# Nanobody substitutions against a Vibrio cold-shock protein

The target is a cold-shock protein from the Vibrio harveyi group: MNGKIERLEGVITSLDQTFGNGGIGYLKDITNKSYFFHARYVDKGGYRMLNVGDKVTFYPIRAKSAMGAGPQARQIKKI

The starting nanobody, numbered sequentially along its chain: EVQLVESGGGLVQAGGSLRLSCVASGIDLSKTLVAWYRQPPGNERDWVATIYRGTISYADSVKGRFTVSRDNAKNTLYLQMNSLEPEDTATYYCWDYLAGIWGQGTLVTVSS

Co-folded model of the target and the binder:
Amino acid sequence: MNGKIERLEGVITSLDQTFGNGGIGYLKDITNKSYFFHARYVDKGGYRMLNVGDKVTFYPIRAKSAMGAGPQARQIKKI
Amino acid sequence: EVQLVESGGGLVQAGGSLRLSCVASGIDLSKTLVAWYRQPPGNERDWVATIYRGTISYADSVKGRFTVSRDNAKNTLYLQMNSLEPEDTATYYCWDYLAGIWGQGTLVTVSS
Repeated sequence: MNGKIERLEGVITSLDQTFGNGGIGYLKDITNKSYFFHARYVDKGGYRMLNVGDKVTFYPIRAKSAMGAGPQARQIKKI
Repeated sequence: EVQLVESGGGLVQAGGSLRLSCVASGIDLSKTLVAWYRQPPGNERDWVATIYRGTISYADSVKGRFTVSRDNAKNTLYLQMNSLEPEDTATYYCWDYLAGIWGQGTLVTVSS
């Protein structure tokens, strides 16, 4: 399967299903860097199945000036 | 109407400290996601730190030197900046995720 992944690994550190439109969370990678995510960026149907401490893979998005909670994660998949 | 007002900027020598404040009205800072950004002269606005409830994140360039805290009674967010360097010179802004608004900014100048 795959030596082609540009994805990082991380661990879910917080979830809030009531915040924003549909929920948010945070995860940390192996270097202890935190990434924000919206529920919409968790792999199909998976946000409500996540728990704090779950291991995931994701694509990182750098922080940008006008839109930021800081670094962000996309295409989040539970391992 | 949501408003954010930054203050506490000024001129400081390298190695010094400053504490910035962001006073909010129209929102409860304990129930939203708020970030500090900074814009160095002639450069893009850079993310500094974010606080949401009990979760605080820092940019690598400030980690260990800057500390975010919140006083819920005053609806005020603080940025304690220690070990300041000339590269920390910037206008500092607070930003609210829910309203999508910025404060007016407060200028910090760090001289060598």

All structures and binding effects described here are computed predictions, not measurements.

## CDR2 and CDR3 against the target's loops

How does T50->R/Y52->Q compare with the starting sequence? It is predicted to bind far worse. In CDR2, T50 hydrogen-bonds to the backbone of target A69, while Y52 hydrogen-bonds to target D16 and packs against D16, F19 and I24. The mutant has no reliable pose, so crowding by arginine and loss of ring packing are only inferences.

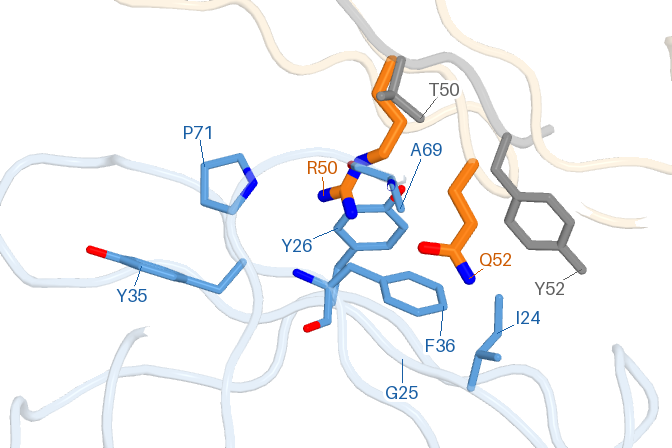
T50->R/Y52->Q overlaid on the parent pose near target I24, Y26 and A69, with old side chains gray, new ones orange and target residues blue. The close-ups each come from a single predicted structure, whose polar contacts are dashed; the discussion ignores those that don't recur across predictions.

Is binding impaired by W95->M/L98->Y? Yes, severely, in the prediction. In CDR3, W95 lies against target M67 and G68, and L98 against target F19. The mutant cannot be placed confidently; methionine may be a poor substitute for a broad, flat ring, or tyrosine too bulky.

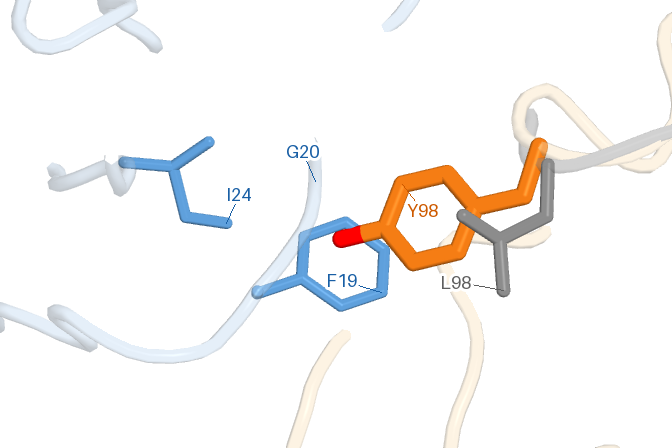
L98->Y overlaid on the parent pose near target F19, G20 and I24.

Keep, cut or indifferent on T50->F/W95->N? Cut; predicted binding worsens greatly, leaving no dependable pose. Phenylalanine lacks the hydroxyl that T50 can offer the target backbone, and asparagine has much less surface than W95 to cover target M67 and G68. Either could be responsible.

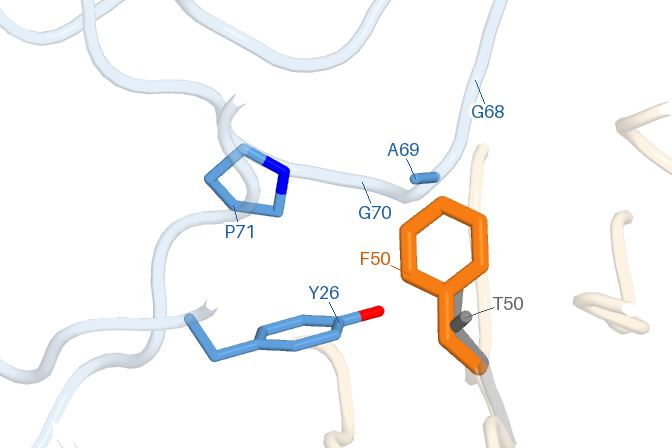
T50->F overlaid on the parent pose near target Y26, A69 and G70.

Gain, loss or no change from Y52->R/Y97->V/L98->P? A large predicted loss. All three original side chains meet target F19, and Y97 also meets target F36. The new contacts are uncertain, but removing two rings probably uncovers these aromatics, and proline may distort CDR3.

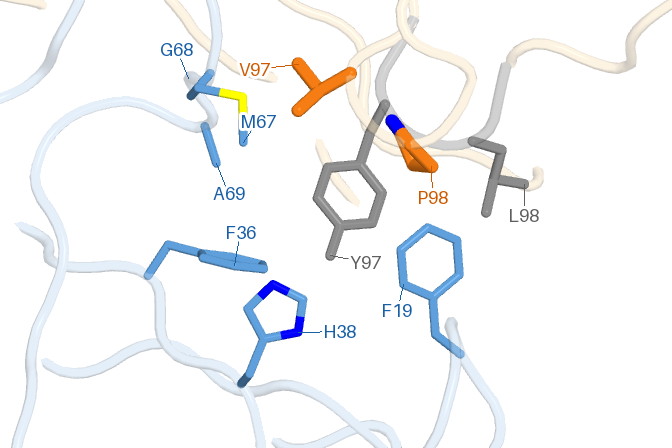
Y97->V/L98->P overlaid on the parent pose near target F19, F36 and H38.

How does K31->N/W95->H fare against the parent sequence? It is expected to underperform badly, and no clear pose emerges. Binder K31 only grazes target F19, whereas W95 rests on target M67 and G68. Histidine's smaller ring is a plausible cause, though the pair does not isolate it.

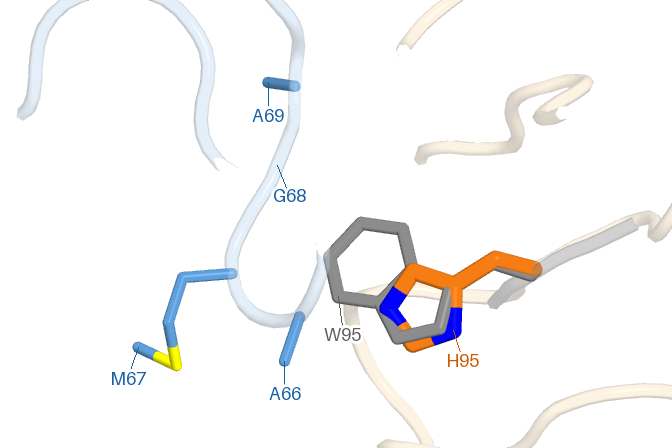
W95->H overlaid on the parent pose near target M67 and G68.

Does T50->I/R53->V impair binding? Yes, modelled binding falls sharply. The parent sequence bonds to target A69 through T50 and forms a salt bridge to target D16 through R53. The mutant's placement is unresolved, but neither nonpolar side chain could supply those interactions.

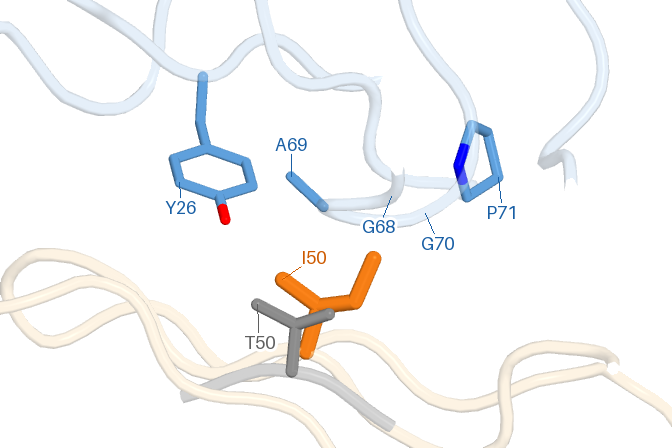
T50->I overlaid on the parent pose near target Y26, A69 and P71.

## CDR1, CDR2 and the target's aromatic face

What is the call on Y52->F/T55->I/I56->L: keep, cut or indifferent? Keep; predicted binding improves, and this becomes the parent sequence. F52 gives up the hydrogen bond to target D16 but still packs against D16, F19 and I24, and adds Y26. I55 meets target Y26 as threonine does, while L56 makes no lasting contact. A more hydrophobic surface against that ring may help, though no substitution earns the credit alone.

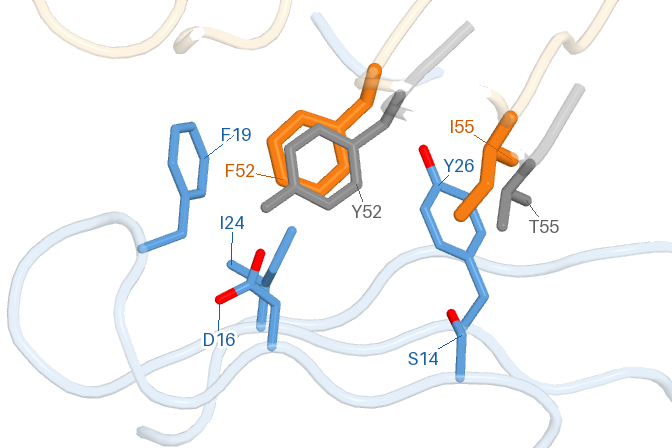
Y52->F/T55->I near target D16, F19, I24 and Y26.

Does L33->Y/F52->I/Y97->L bring gain, loss or no change? A steep computed loss, without a trustworthy pose. L33, in CDR1, nestles against target F19, F36 and A69, where tyrosine may not fit. The other substitutions remove two rings from around target F19.

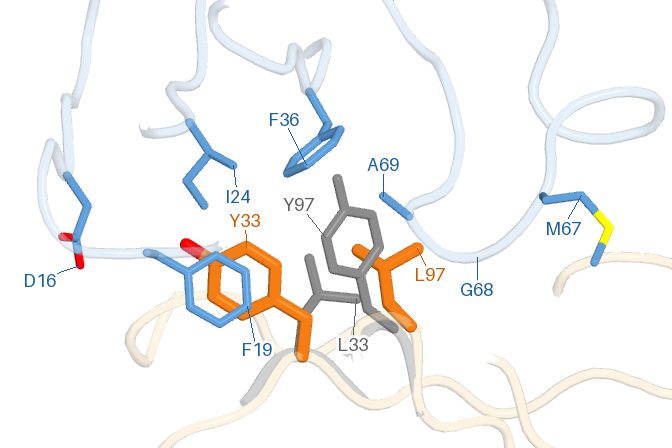
L33->Y/Y97->L overlaid on the parent pose near target F19, F36 and A69.

How does T50->D alone compare with the parent sequence? It is predicted to do far worse. Here T50 only brushes target Y26, A69 and G70, yet replacing it leaves no convincing pose. Burying a negative charge with no positive partner is a likely penalty.

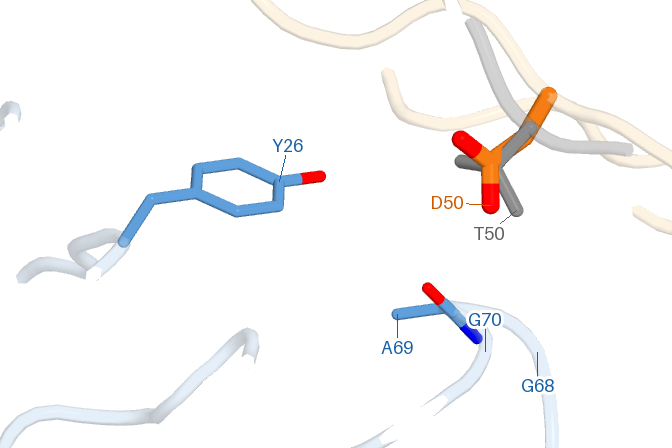
T50->D overlaid on the parent pose near target Y26, A69 and G70.

Is binding impaired by T32->R/L33->T/Y97->T? Yes, heavily, as modelled. Binder T32 skims target F19, while L33 and Y97 both press against target F19 and F36. No firm pose results; small, polar threonines probably cover these rings poorly, and arginine's part is unclear.

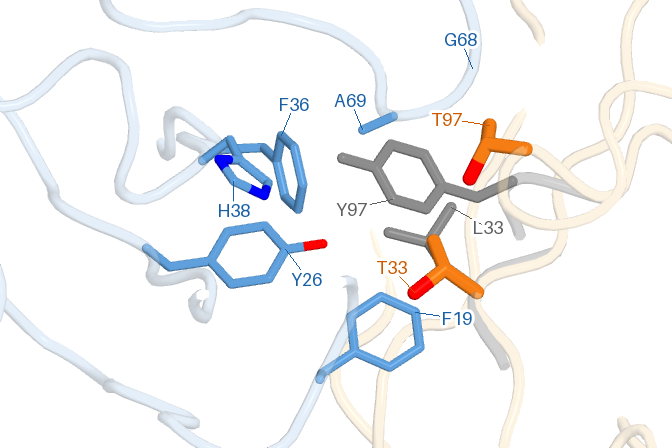
L33->T/Y97->T overlaid on the parent pose near target F19 and F36.

Keep, cut or indifferent on A35->V/F52->L? Cut; expected binding is much weaker and the pose uncertain. Binder A35 lightly touches target G68, where valine may lack room. Leucine at 52 may also fail to reproduce the ring's reach across target D16, F19, I24 and Y26.

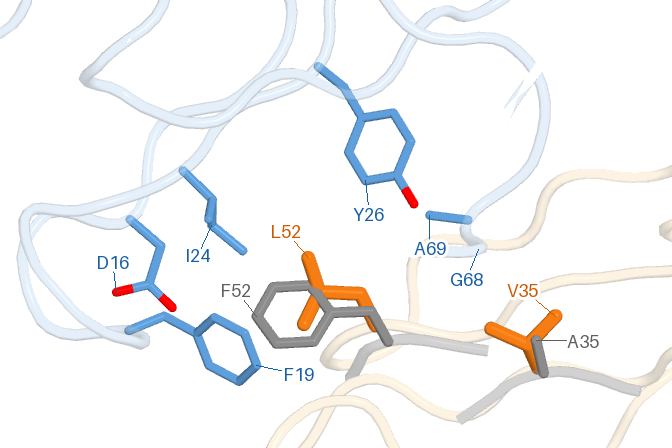
A35->V/F52->L near target D16, F19, Y26 and G68.

Gain, loss or no change from S57->V? A predicted gain, carried into the parent sequence. Serine at this CDR2 position hardly reaches target Y26, whereas valine packs against both Y26 and S34 on the target's strands. Its branched, nonpolar side chain appears to fill space that serine leaves open.

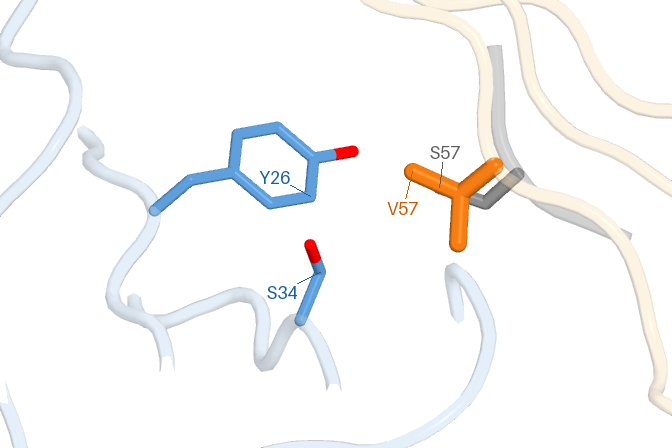
S57->V near target Y26 and S34.

How does L33->G fare against this parent sequence? It is computed to underperform by a wide margin, with no reliable pose. Glycine removes the side chain that spans target F19, F36 and A69, probably leaving a cavity and loosening CDR1. This single substitution shows that position 33 matters in its own right.

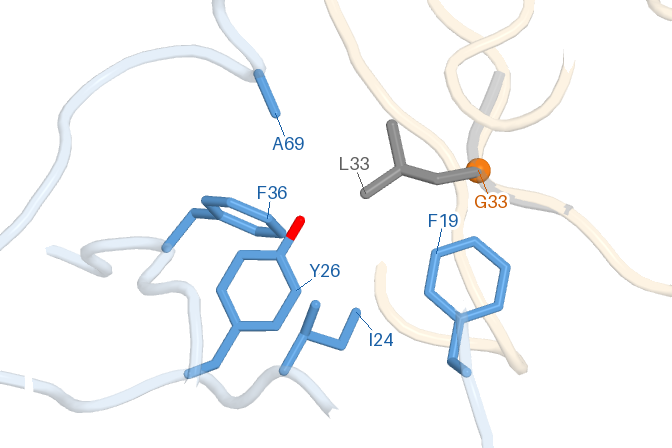
L33->G overlaid on the parent pose near target F19, F36 and A69.

## Around target D16 and the interface rim

Does L33->I/R53->P/Y97->S impair binding? Yes, the predicted drop is large, and the mutant's contacts are unresolved. Proline cannot form R53's salt bridge to target D16, and serine lacks the ring that Y97 lays on target F19 and F36. Isoleucine's different branching may also fit those rings less well.

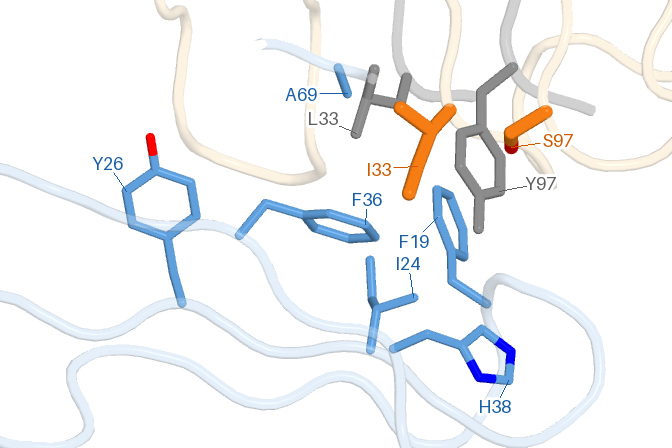
L33->I/Y97->S near target F19, F36 and A69.

What is the call on D28->I/R53->K: keep, cut or indifferent? Keep; modelled binding improves, and both join the parent sequence. K53 retains the positive charge and the salt bridge to target D16. Position 28, in CDR1, has no persistent target contact before or after, so the contacts do not explain the gain.

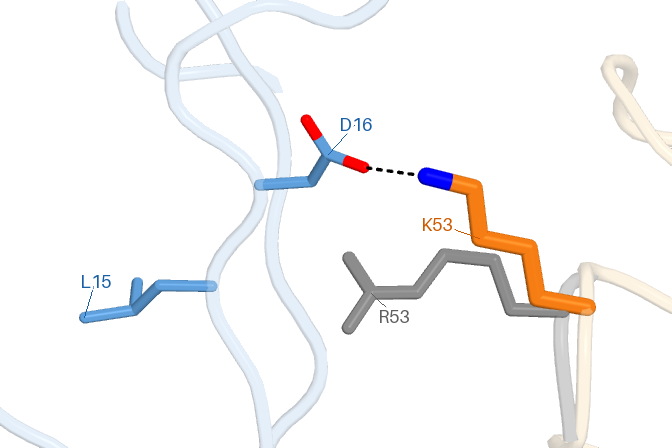
R53->K near target L15 and D16.

Does F52->I bring gain, loss or no change? A large predicted loss. Isoleucine still meets target F19 and I24 but loses phenylalanine's packing against target D16. The site seems to need the reach and flat shape of a ring, beyond simple hydrophobicity.

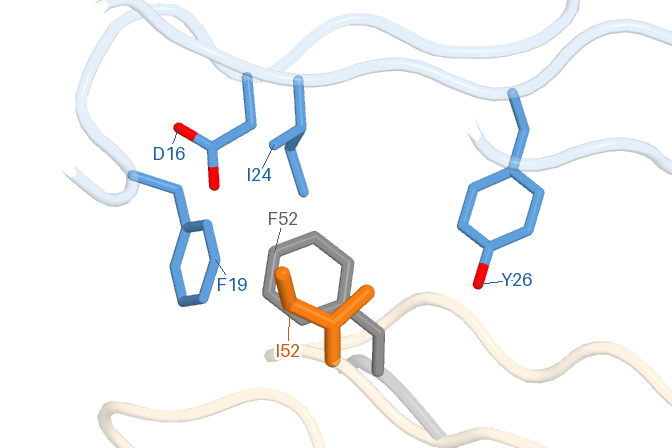
F52->I near target D16, F19, I24 and Y26.

How does G54->D/G100->N compare with the parent sequence? It is predicted to outperform it, and both substitutions carry forward. Neither position, in CDR2 and CDR3 respectively, holds a target contact before or after. Replacing glycines might stiffen the loops, but the contacts offer no explanation.

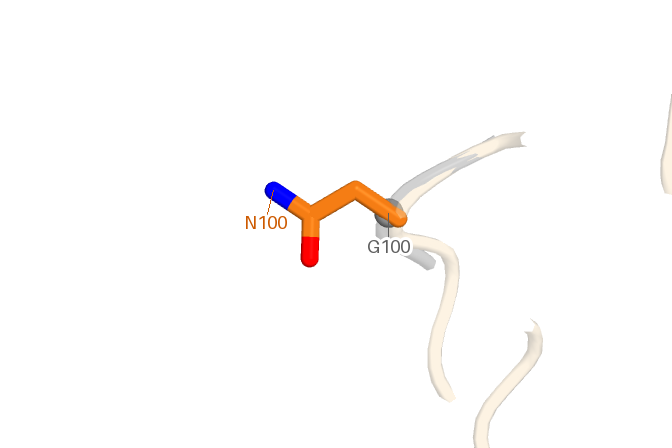
G100->N, with no target residue close enough to draw.

## CDR1 and CDR3 at target F19 and F36

Is binding impaired by L33->M/Y97->G? Yes, computed binding is far weaker, with no settled pose. L33 and Y97 both cover target F19 and F36. Glycine removes a whole ring from that cluster, and flexible methionine may fit less snugly than leucine.

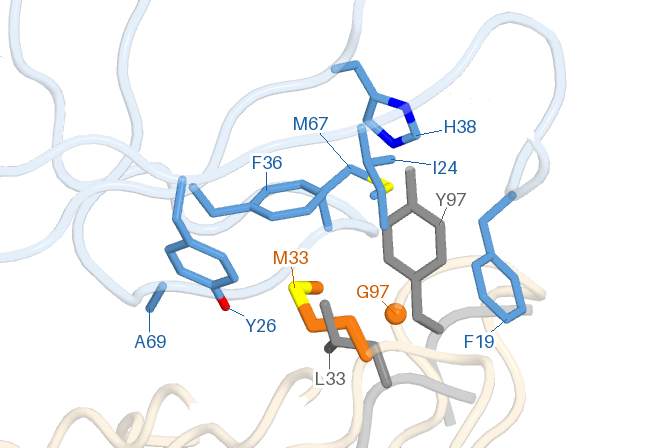
L33->M/Y97->G near target F19, F36 and A69.

Keep, cut or indifferent on L33->M/T50->M/Y97->L? Cut; predicted binding worsens greatly, and the pose is doubtful. Positions 33 and 97 stay hydrophobic but change shape beside target F19 and F36. Methionine at 50 is longer than threonine and lacks its hydroxyl for bonding to target A69. Any of these could contribute.

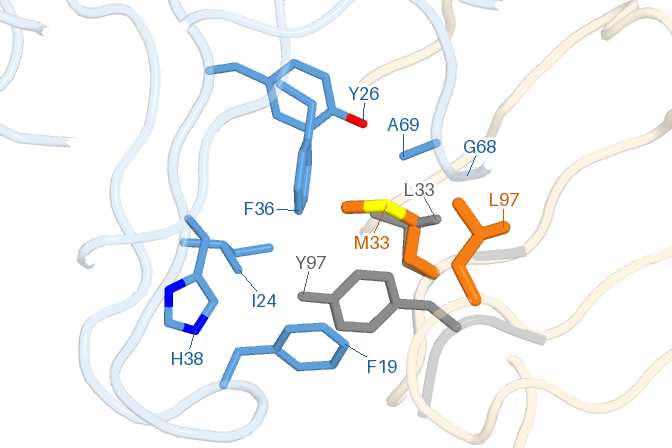
L33->M/Y97->L overlaid on the parent pose near target F19, F36 and A69.

## The whole interface

The best design carries D28->I/Y52->F/R53->K/G54->D/T55->I/I56->L/S57->V/G100->N. It is predicted to bind far better than the starting nanobody, with moderate confidence in its modelled interface.

Its sequence is: EVQLVESGGGLVQAGGSLRLSCVASGIILSKTLVAWYRQPPGNERDWVATIFKDILVYADSVKGRFTVSRDNAKNTLYLQMNSLEPEDTATYYCWDYLANIWGQGTLVTVSS

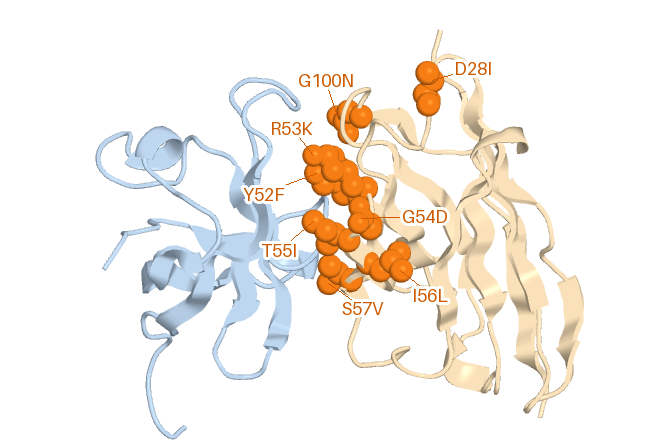
The final complex, with the target pale blue, the binder pale orange and side chains that differ from the start as orange spheres.

The predictions favor a closely fitted hydrophobic cover for the target's aromatic face. Binder L33 and Y97 cover target F19 and F36, with binder L98 and an aromatic ring at 52 also meeting F19. Branched, nonpolar I55 and V57 suit target Y26, with the clearest evidence for valine. A positive side chain at binder position 53 pairs with target D16.

Along the target's G68 to P71 loop, the favored design keeps small, polar T50 and framework Y37 for backbone hydrogen bonds, and the broad rings of W47 and W95 for packing. Y37 and W47 are never varied, so their role rests on contacts alone.

The predictions most directly disfavor glycine at binder position 33, aspartate at 50 and isoleucine at 52. Mutants that enlarge T50, remove the charge at 53 or replace W95, Y97 or L98 also fare badly, though always alongside other substitutions.